# Designing a minibinder against a 2'-5' RNA ligase family protein

The binder covers a mixed surface of helices, strands and loops on a 2'-5' RNA ligase family protein from Chloroflexota. Every structure and effect described here is computed, and none has been confirmed by experiment.

Target sequence: MFELTTSVVIAAPHEVQAIAVPIMRQYAMVNLVRFRPHITLMFPFVPFAELEAACETLYRLCNTIPPFDVTLNGYGEFPGVIYMKPANPAPIQAVFQRIFSTFPDYPPYEGQFGPDLEPHMTVASFDTLVEQPVVALPNYAPITFRVDRLHLWYGVRDADLPWLTYDVIPLRG

Starting binder, 67 residues: MDIELPRKTVSIEEFDEMLDEYFVVPIGASEEKIEELRERGGEASLSFWPKDDPDAPQRAAIITVEN

Co-folded model of the target and the binder:
């Protein structure tokens, strides 16, 4: 039996993937099988049965959100995760708040989520119950990219299969 | 897995073109599998997505590489 789940993400452009994918091949291969480099805005999002209606609502919401820039600079960490770090999380946090205000019945994880979402693009993932290996990560120059769309994905939470794209929703505010 | 993967057979030259145009990751195998396919052909389940098309979905397929 499989459970379908959904998420709203910012997908990485090619130039960011050129840095992130080689790192993930070494330190997060299982993640990479399932989903390309991204910054999560909402996970889990709505139940799959409600996804069509939620997508229509997201289109209306995203018509009011202007495109914005994200700069990744250096790395951050939390237990079991190393990530490429947004230098200024505020625009990402603002989009998250707009989505959460629109879908208040589906808050993401308690404890990993608060009023200040910590945006991150994971490049290494480790089981926190075992000693973390020594990780050697390349330096990269700060990368700025324009976020002008959000991705709505769905998939089987615990399977080694790619999450599928339900839709790609432009920011037109 | 609950979903049967589509199958496709490609030549080694076509596989090299795939590696140029897509990010390609083996499912249930190590990175060594990609090199094996390039050198000797064979079959693997692969997860892949275009490098230069951010709107295109990530896919999976069983790829057979023949010469």
């Amino acid at each position: 039996m499989f459970e379908l789940t959904t998420s709203v993400v910012i997908a990485a452009p090619h130039e960011v993937q050129a840095i992130a994918v080689p790192i993930m091949r070494q330190y997060a291969m299982v993640n990479l099988v399932r989903f390309r480099p991204h910054i999560t805005l909402m996970f889990p999002f709505v139940p799959f049965a409600e996804l069509e209606a939620a997508c229509e609502t997201l289109y209306r919401l995203c018509n009011t959100i202007p495109p914005f820039d994200v700069t990744l600079n250096g790395y951050g960490e939390f237990p079991g995760v190393i990530y490429m770090k947004p230098a200024n999380p505020a625009p990402i946090q603002a989009v998250f708040q707009r989505i959460f205000s629109t879908f208040p019945d589906y808050p993401p994880y308690e404890g990993q989520f608060g009023p200040d979402l910590e945006p991150h693009m994971t490049v290494a993932s480790f089981d926190t119950l075992v000693e973390q290996p020594v990780v050697a990560l390349p330096n990269y120059a700060p990368i700025t990219f324009r976020v002008d769309r959000l991705h709505l994905w769905y998939g089987v939470r615990d399977a080694d299969l790619p999450w599928l794209t339900y839709d790609v929703i432009p920011l037109r505010g | 897995m609950d979903i049967e993967l589509p199958r496709k057979t490609v030549s080694i030259e076509e596989f090299d073109e795939m590696l140029d145009e897509y990010f390609v990751v083996p499912i249930g195998a190590s990175e060594e599998k990609i090199e094996e396919l390039r050198e000797r052909g064979g079959e693997a389940s692969l997860s892949f997505w275009p490098k230069d098309d951010p709107d295109a979905p990530q896919r999976a397929a069983i790829i057979t590489v023949e010469n």

On the target, a helical stretch presents H14, Q17, V21, R25, M29, L32 and V33, then runs into a loop bearing F35 and R36. Alongside lie the strand residues R149 and H151 and another loop, from D160 to W163. Mutations always refer to the binder, and each variant is compared with the baseline, the best design up to that point.

1. The outcome of D2L, V24D, S47I and W49Q is a large predicted loss of binding, and the variant cannot be placed reliably on the target. In the baseline, binder S47 hydrogen-bonds to the backbone of target V33, while binder W49 bonds to target Q17 and lies against L32 and R36. Isoleucine has no hydroxyl and glutamine lacks the broad ring, so either could be costly, though the four changes cannot be separated.

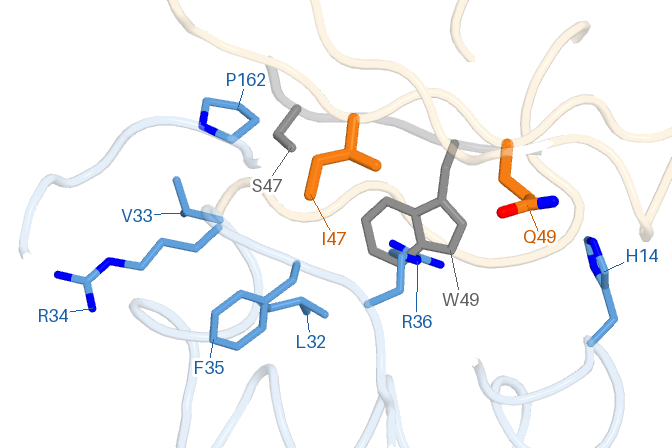
S47I and W49Q near target L32, V33 and R36, with old side chains in gray, new ones in orange and target residues in blue. These views use one predicted model apiece and draw its polar contacts as dashes; some don't hold up in repeat predictions, and the text doesn't count them.

2. When M1R, P26M, I27Q and D55E are applied, modelled binding weakens sharply and no dependable pose emerges. Binder I27 had rested on target V33 and D160, and binder D55 had formed a salt bridge with target R149. Glutamate keeps the charge but lengthens the reach, and glutamine makes a hydrophobic position polar. Which matters more is unresolved.

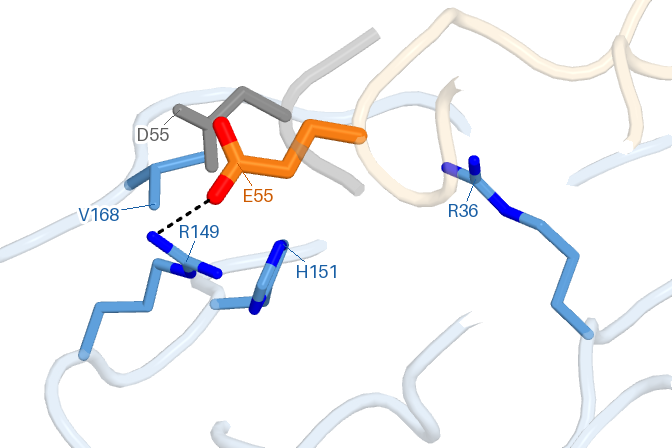
D55E with target R36, R149, H151 and V168.

3. Taken together, L5A, K51R, A56L and A60S appear strongly unfavorable for predicted binding, leaving the complex poorly defined. Binder K51 and A56 had made backbone hydrogen bonds to target H14 and R36 respectively, and binder A60 had sat against target P162. Such bonds can survive a substitution in principle, so crowding or a changed loop shape is a possible cause.

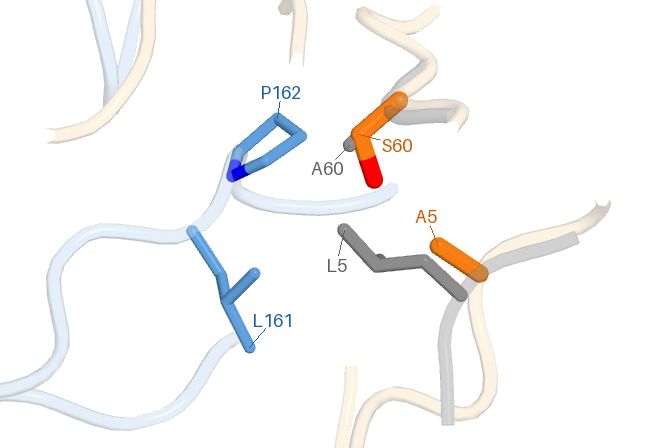
A60S and L5A, laid onto the earlier design's pose, with target L161 and P162.

4. In the F23Y variant, predicted recognition of the target improves, and this becomes the baseline. The binder's tyrosine sits on a strand and lies against target Q17 and V21, just as phenylalanine did. Its hydroxyl may suit the partly polar surroundings, but no new hydrogen bond appears, and the contacts do not explain the gain.

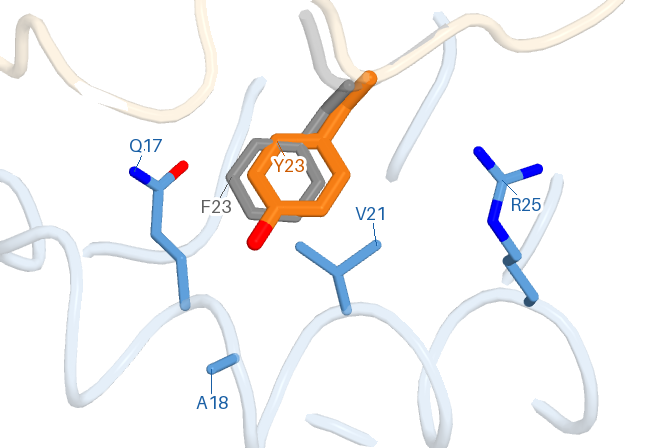
F23Y with target Q17, A18, V21 and R25.

5. Y23M, at the same strand position, weakens predicted binding. Where tyrosine rested firmly on target Q17 and V21, methionine only grazes them and R25. Hydrophobicity alone seems insufficient, probably because a flexible chain covers this helix face less well than a flat ring.

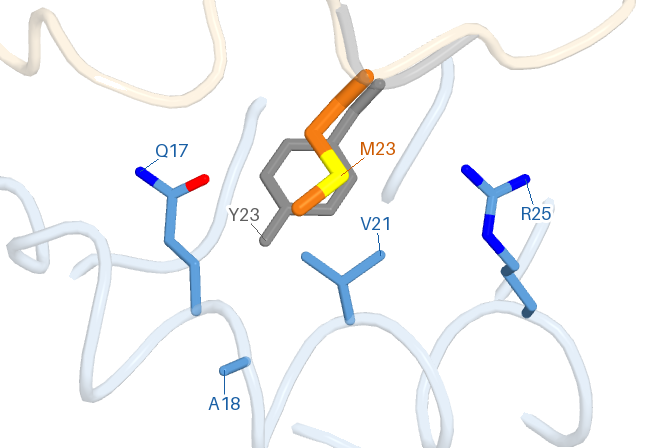
Y23M with target Q17, A18, V21 and R25.

6. Against the target, Y23R is predicted to perform far worse than the baseline, with no credible pose. The ring that covered target Q17 and V21 gives way to a positive charge near target R25. Repulsion on top of lost packing could explain why this costs more than methionine.

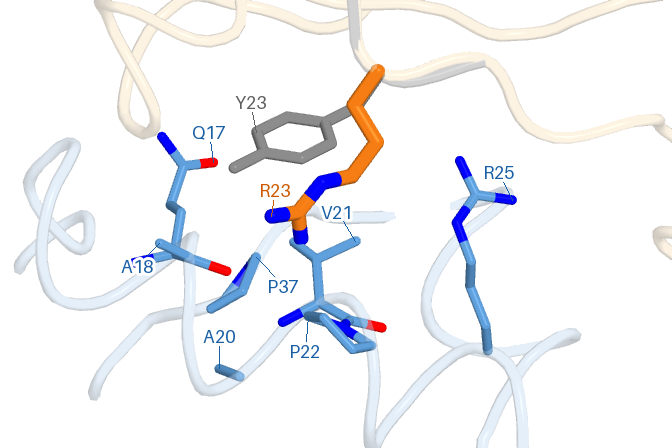
Y23R, laid onto the earlier design's pose, with target Q17, V21 and R25.

7. The outcome of V25H with A60E is a steep drop in predicted binding, and the binder's placement becomes uncertain. Binder V25 had nestled among target M29, L32 and V33, and binder A60 against target P162. Both mutations put larger, polar groups into nonpolar contacts, so either could be responsible.

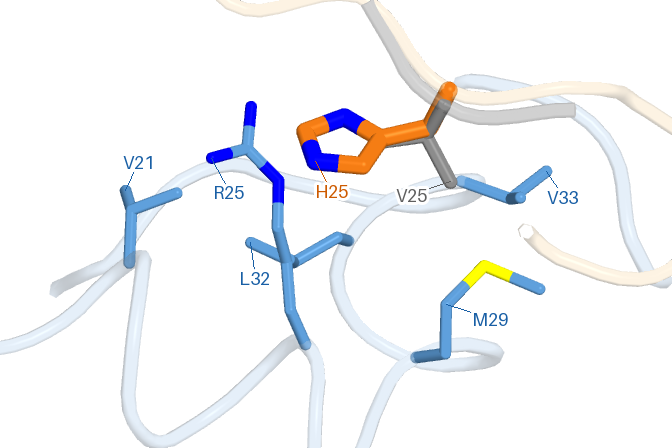
V25H with target M29, L32 and V33.

8. When L5M is applied, predicted binding stays about the same, and the baseline is kept. The binder's loop leucine had leaned on target L161, which methionine only brushes. Meanwhile binder M1 picks up target L4 and Y154. The changes may offset each other, or this edge may simply contribute little.

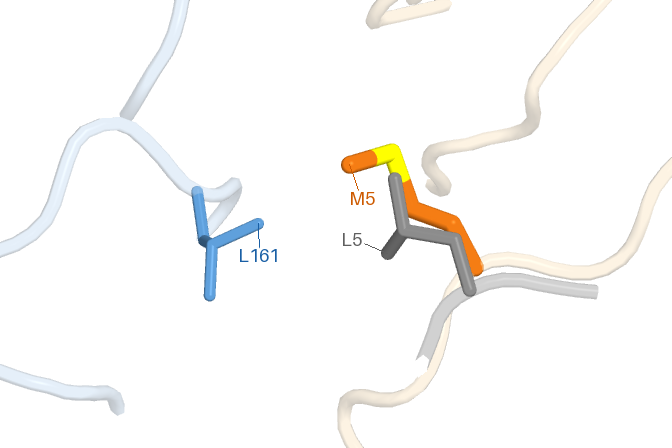
L5M with target L161.

9. As a pair, V25G and Q58Y heavily disfavor modelled binding and yield no trustworthy complex. Glycine removes the side chain that met target M29, L32 and V33. Binder Q58 had hydrogen-bonded to the backbone of target L32, V33 and R36 while lying against F35 and P162, an arrangement tyrosine is unlikely to reproduce. Either loss could account for the result.

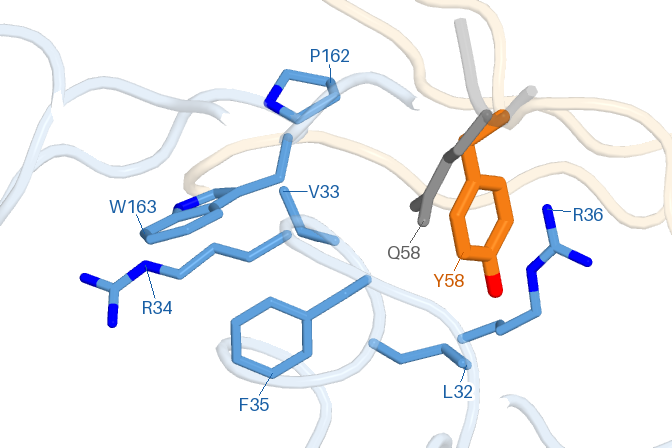
Q58Y with target L32, V33, F35, R36 and P162.

10. In the variant with L5P and I27A, predicted recognition roughly equals that of the baseline, which stays in place. Proline keeps the contact with target L161. Alanine keeps target V33 but gives up D160, and binder P26 now settles on target M29. Neither loop position appears to need a large side chain.

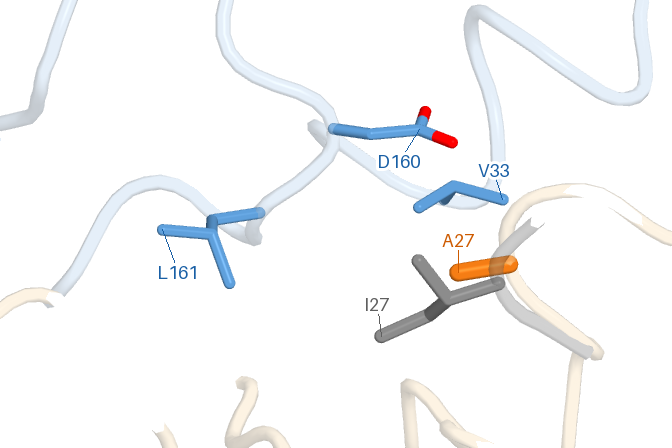
I27A with target V33, D160 and L161.

11. Q58W and R59H, where a binder loop enters a strand, greatly weaken predicted binding, and no pose is convincing. Binder R59 had only skimmed target P162, whereas binder Q58 was bonded into the target backbone. The bulky tryptophan is thus the likelier culprit, although it is not tested alone.

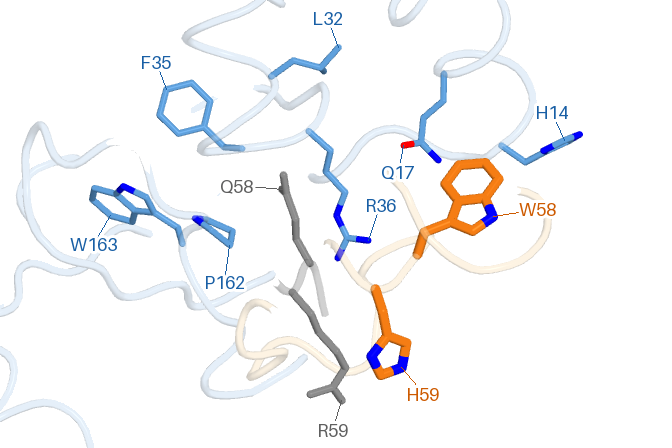
Q58W and R59H, laid onto the earlier design's pose, with target L32, F35, R36 and P162.

12. Against the target, Q58P scores far below the baseline in predicted binding. Proline loses the hydrogen bonds to the backbone of target L32, V33 and R36 and makes only glancing contact with R36, W163 and L164. New contacts from binder P26 to target M29 and binder D55 to target H151 do not compensate. This single mutation points to the glutamine amide as an anchor, though proline may also distort the loop.

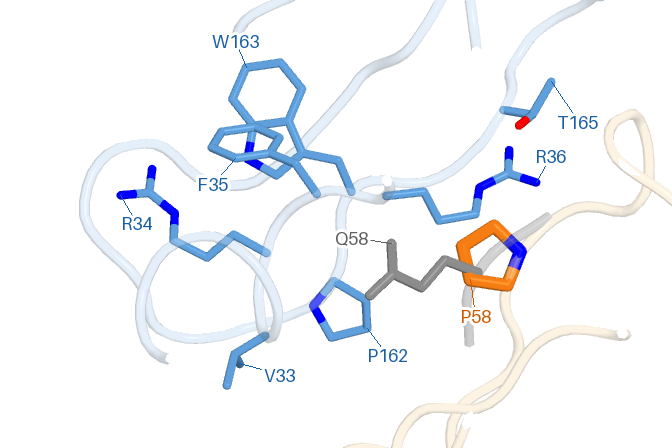
Q58P with target V33, F35, R36, P162 and W163.

13. The outcome of P26Y, E31R, S47D and A56P is a severe loss of predicted binding, without a reliable pose. Binder E31 had formed a salt bridge with target R25, which arginine would turn into repulsion. Aspartate cannot donate a hydrogen bond to the target V33 backbone as serine can, and proline constrains the loop that met target R36. Any of these might contribute.

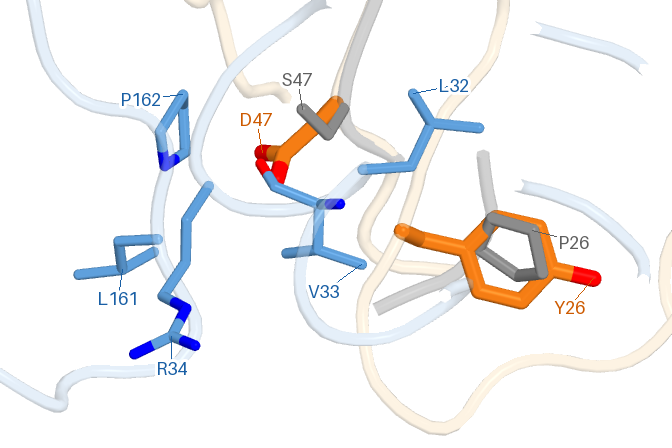
S47D and P26Y, laid onto the earlier design's pose, with target L32, V33, L161 and P162.

14. When W49D is applied, binding is expected to weaken drastically, and the model finds no settled position for the binder. The strand tryptophan had hydrogen-bonded to target Q17 and covered L32 and R36. Aspartate might seem a good partner for that arginine, but the result suggests that the site needs the indole's broad surface, and perhaps its hydrogen-bond donor.

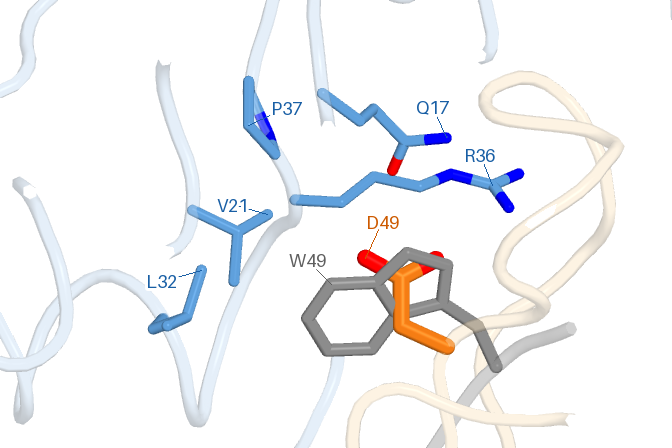
W49D, laid onto the earlier design's pose, with target Q17, L32 and R36.

15. Taken on its own, Y23A appears to disfavor binding in the model. Alanine no longer reaches target Q17 or V21 and has just a faint contact with R25. With the methionine and arginine results, this supports a preference for an aromatic ring here.

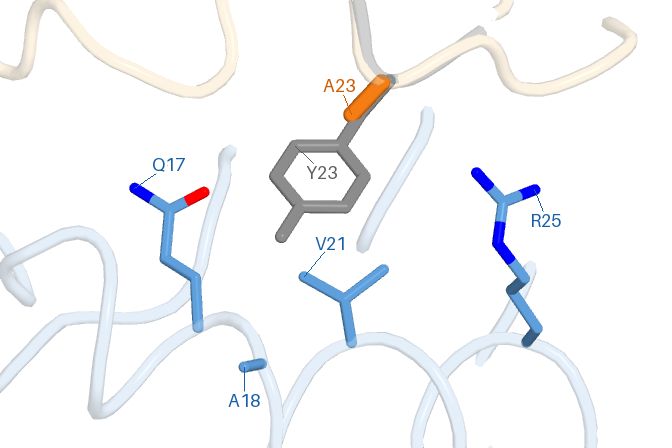
Y23A with target Q17, A18, V21 and R25.

16. In the variant with E31W and R59Q, predicted recognition improves, and both mutations enter the baseline. Tryptophan, on a binder helix, lies against target R25 and M29 as glutamate did, but trades the salt bridge for a hydrogen bond to the R25 backbone. Binder V24 loses its own bond to R25, while binder M1 and P26 gain contact with target L4 and M29 respectively. Position 59 remains marginal to target P162. An indole spread over arginine and methionine is a plausible source of the gain, but the two mutations are not separated.

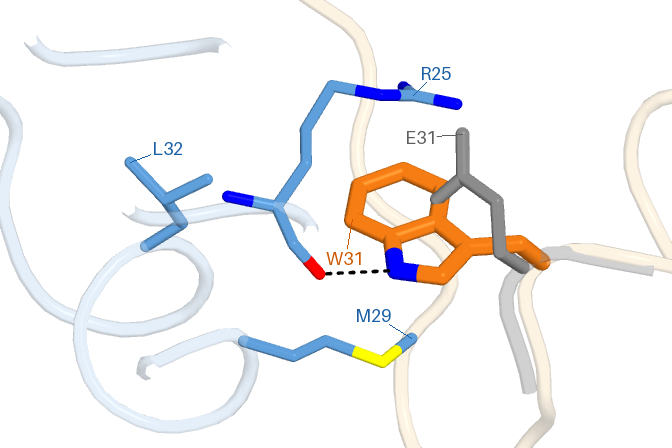
E31W with target R25, M29 and L32.

17. S30G, P54D, A56G and P57V, all in binder loops, strengthen predicted binding and are carried forward together. Aspartate 54 keeps proline's backbone bond to target R36, lies against P13 and H14, and hydrogen-bonds to the side chain and backbone of H14, despite the like charge of nearby E15. Binder V57 now rests on target T165, and binder D55 bonds to target H151 while leaving V168. In exchange, binder K51 and D52 lose their bonds to H14 and position 56 loses its bond to R36. Position 30 still only skims target M29. The loop seems to reseat as a whole, so no single mutation can take the credit.

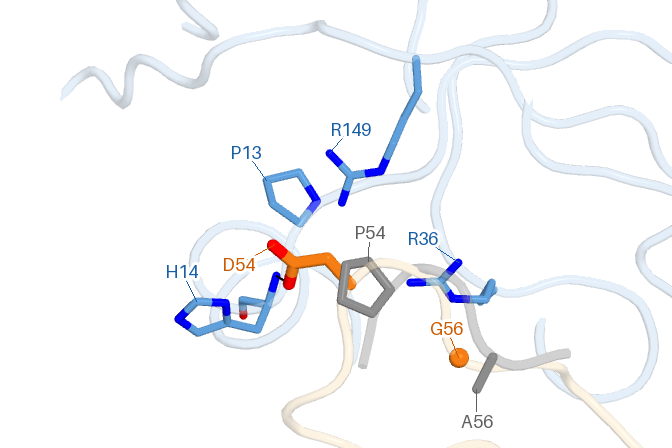
P54D and A56G with target P13, H14, R36 and R149.

18. Against the target, the variant with A29L and D53T is predicted to fare far worse, with no well-defined complex. Binder A29 and D53 had only slight contact with target M29 and R36 respectively, so lost contacts do not explain this. An effect on the shape of the binder's loops is possible.

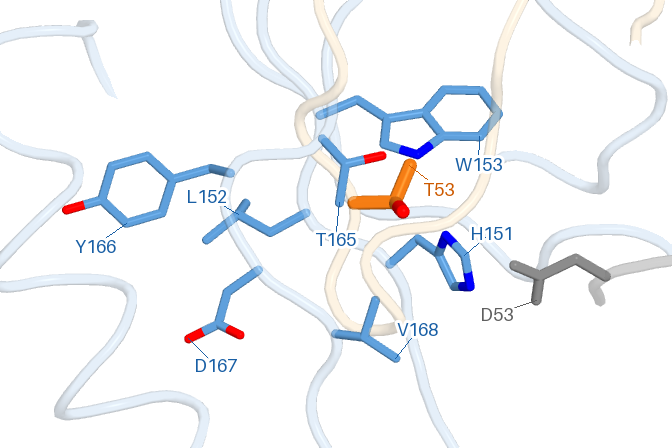
D53T, laid onto the earlier design's pose, with target H151, T165 and V168.

19. The outcome of W31L is a large loss of predicted binding. Leucine still meets target R25 and M29 but cannot make the hydrogen bond to the R25 backbone. Other contacts go too: binder Y23 with target Q17, S47 with V33 and D55 with H151. The indole may therefore help set the position of the whole binder.

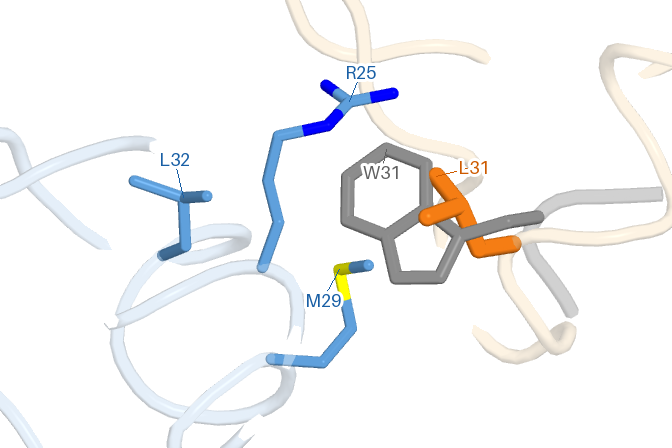
W31L with target R25, M29 and L32.

The best design is variant 17, which carries F23Y, S30G, E31W, P54D, A56G, P57V and R59Q. Its interface is modelled with confidence, and its predicted binding is far better than that of the starting design.

Final binder: MDIELPRKTVSIEEFDEMLDEYYVVPIGAGWEKIEELRERGGEASLSFWPKDDDDGVQQAAIITVEN

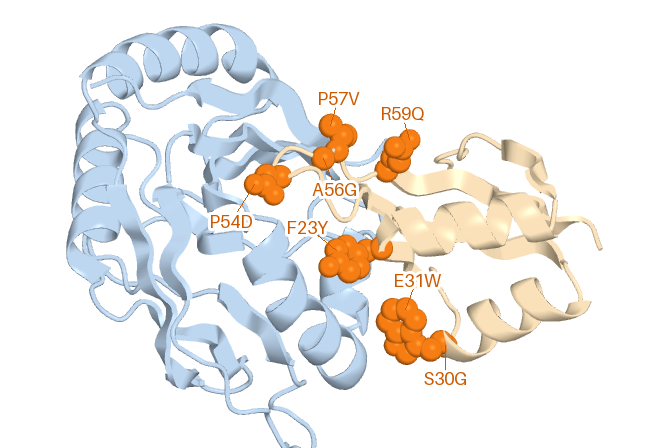
The whole final complex, with the target in pale blue, the binder in pale orange and side chains that differ from the start as orange spheres.

The predictions favor a binder that lays aromatic rings along the target's helical stretch and hydrogen-bonds to its exposed backbone. Single mutations give the firmest support to four binder positions: tyrosine at 23 over target Q17 and V21, tryptophan at 31 over R25 and M29, tryptophan at 49 between Q17, L32 and R36, and glutamine at 58 against the backbone of L32, V33 and R36.

Evidence from combined mutations is weaker, but it favors keeping a compact hydrophobic residue at binder position 25, serine at 47 and alanine at 60. It also favors a loop with aspartates at 54 and 55, facing target H14 and the R149 and H151 pair respectively, followed by glycine and valine. Binder positions 5 and 27 tolerate some nonpolar substitutions.

The models argue against replacing the rings with aliphatic or charged side chains, putting positive charge beside target R25, or disturbing binder Q58. Even loop residues with little target contact deserve caution, since changing binder A29 and D53 together is predicted to be very costly.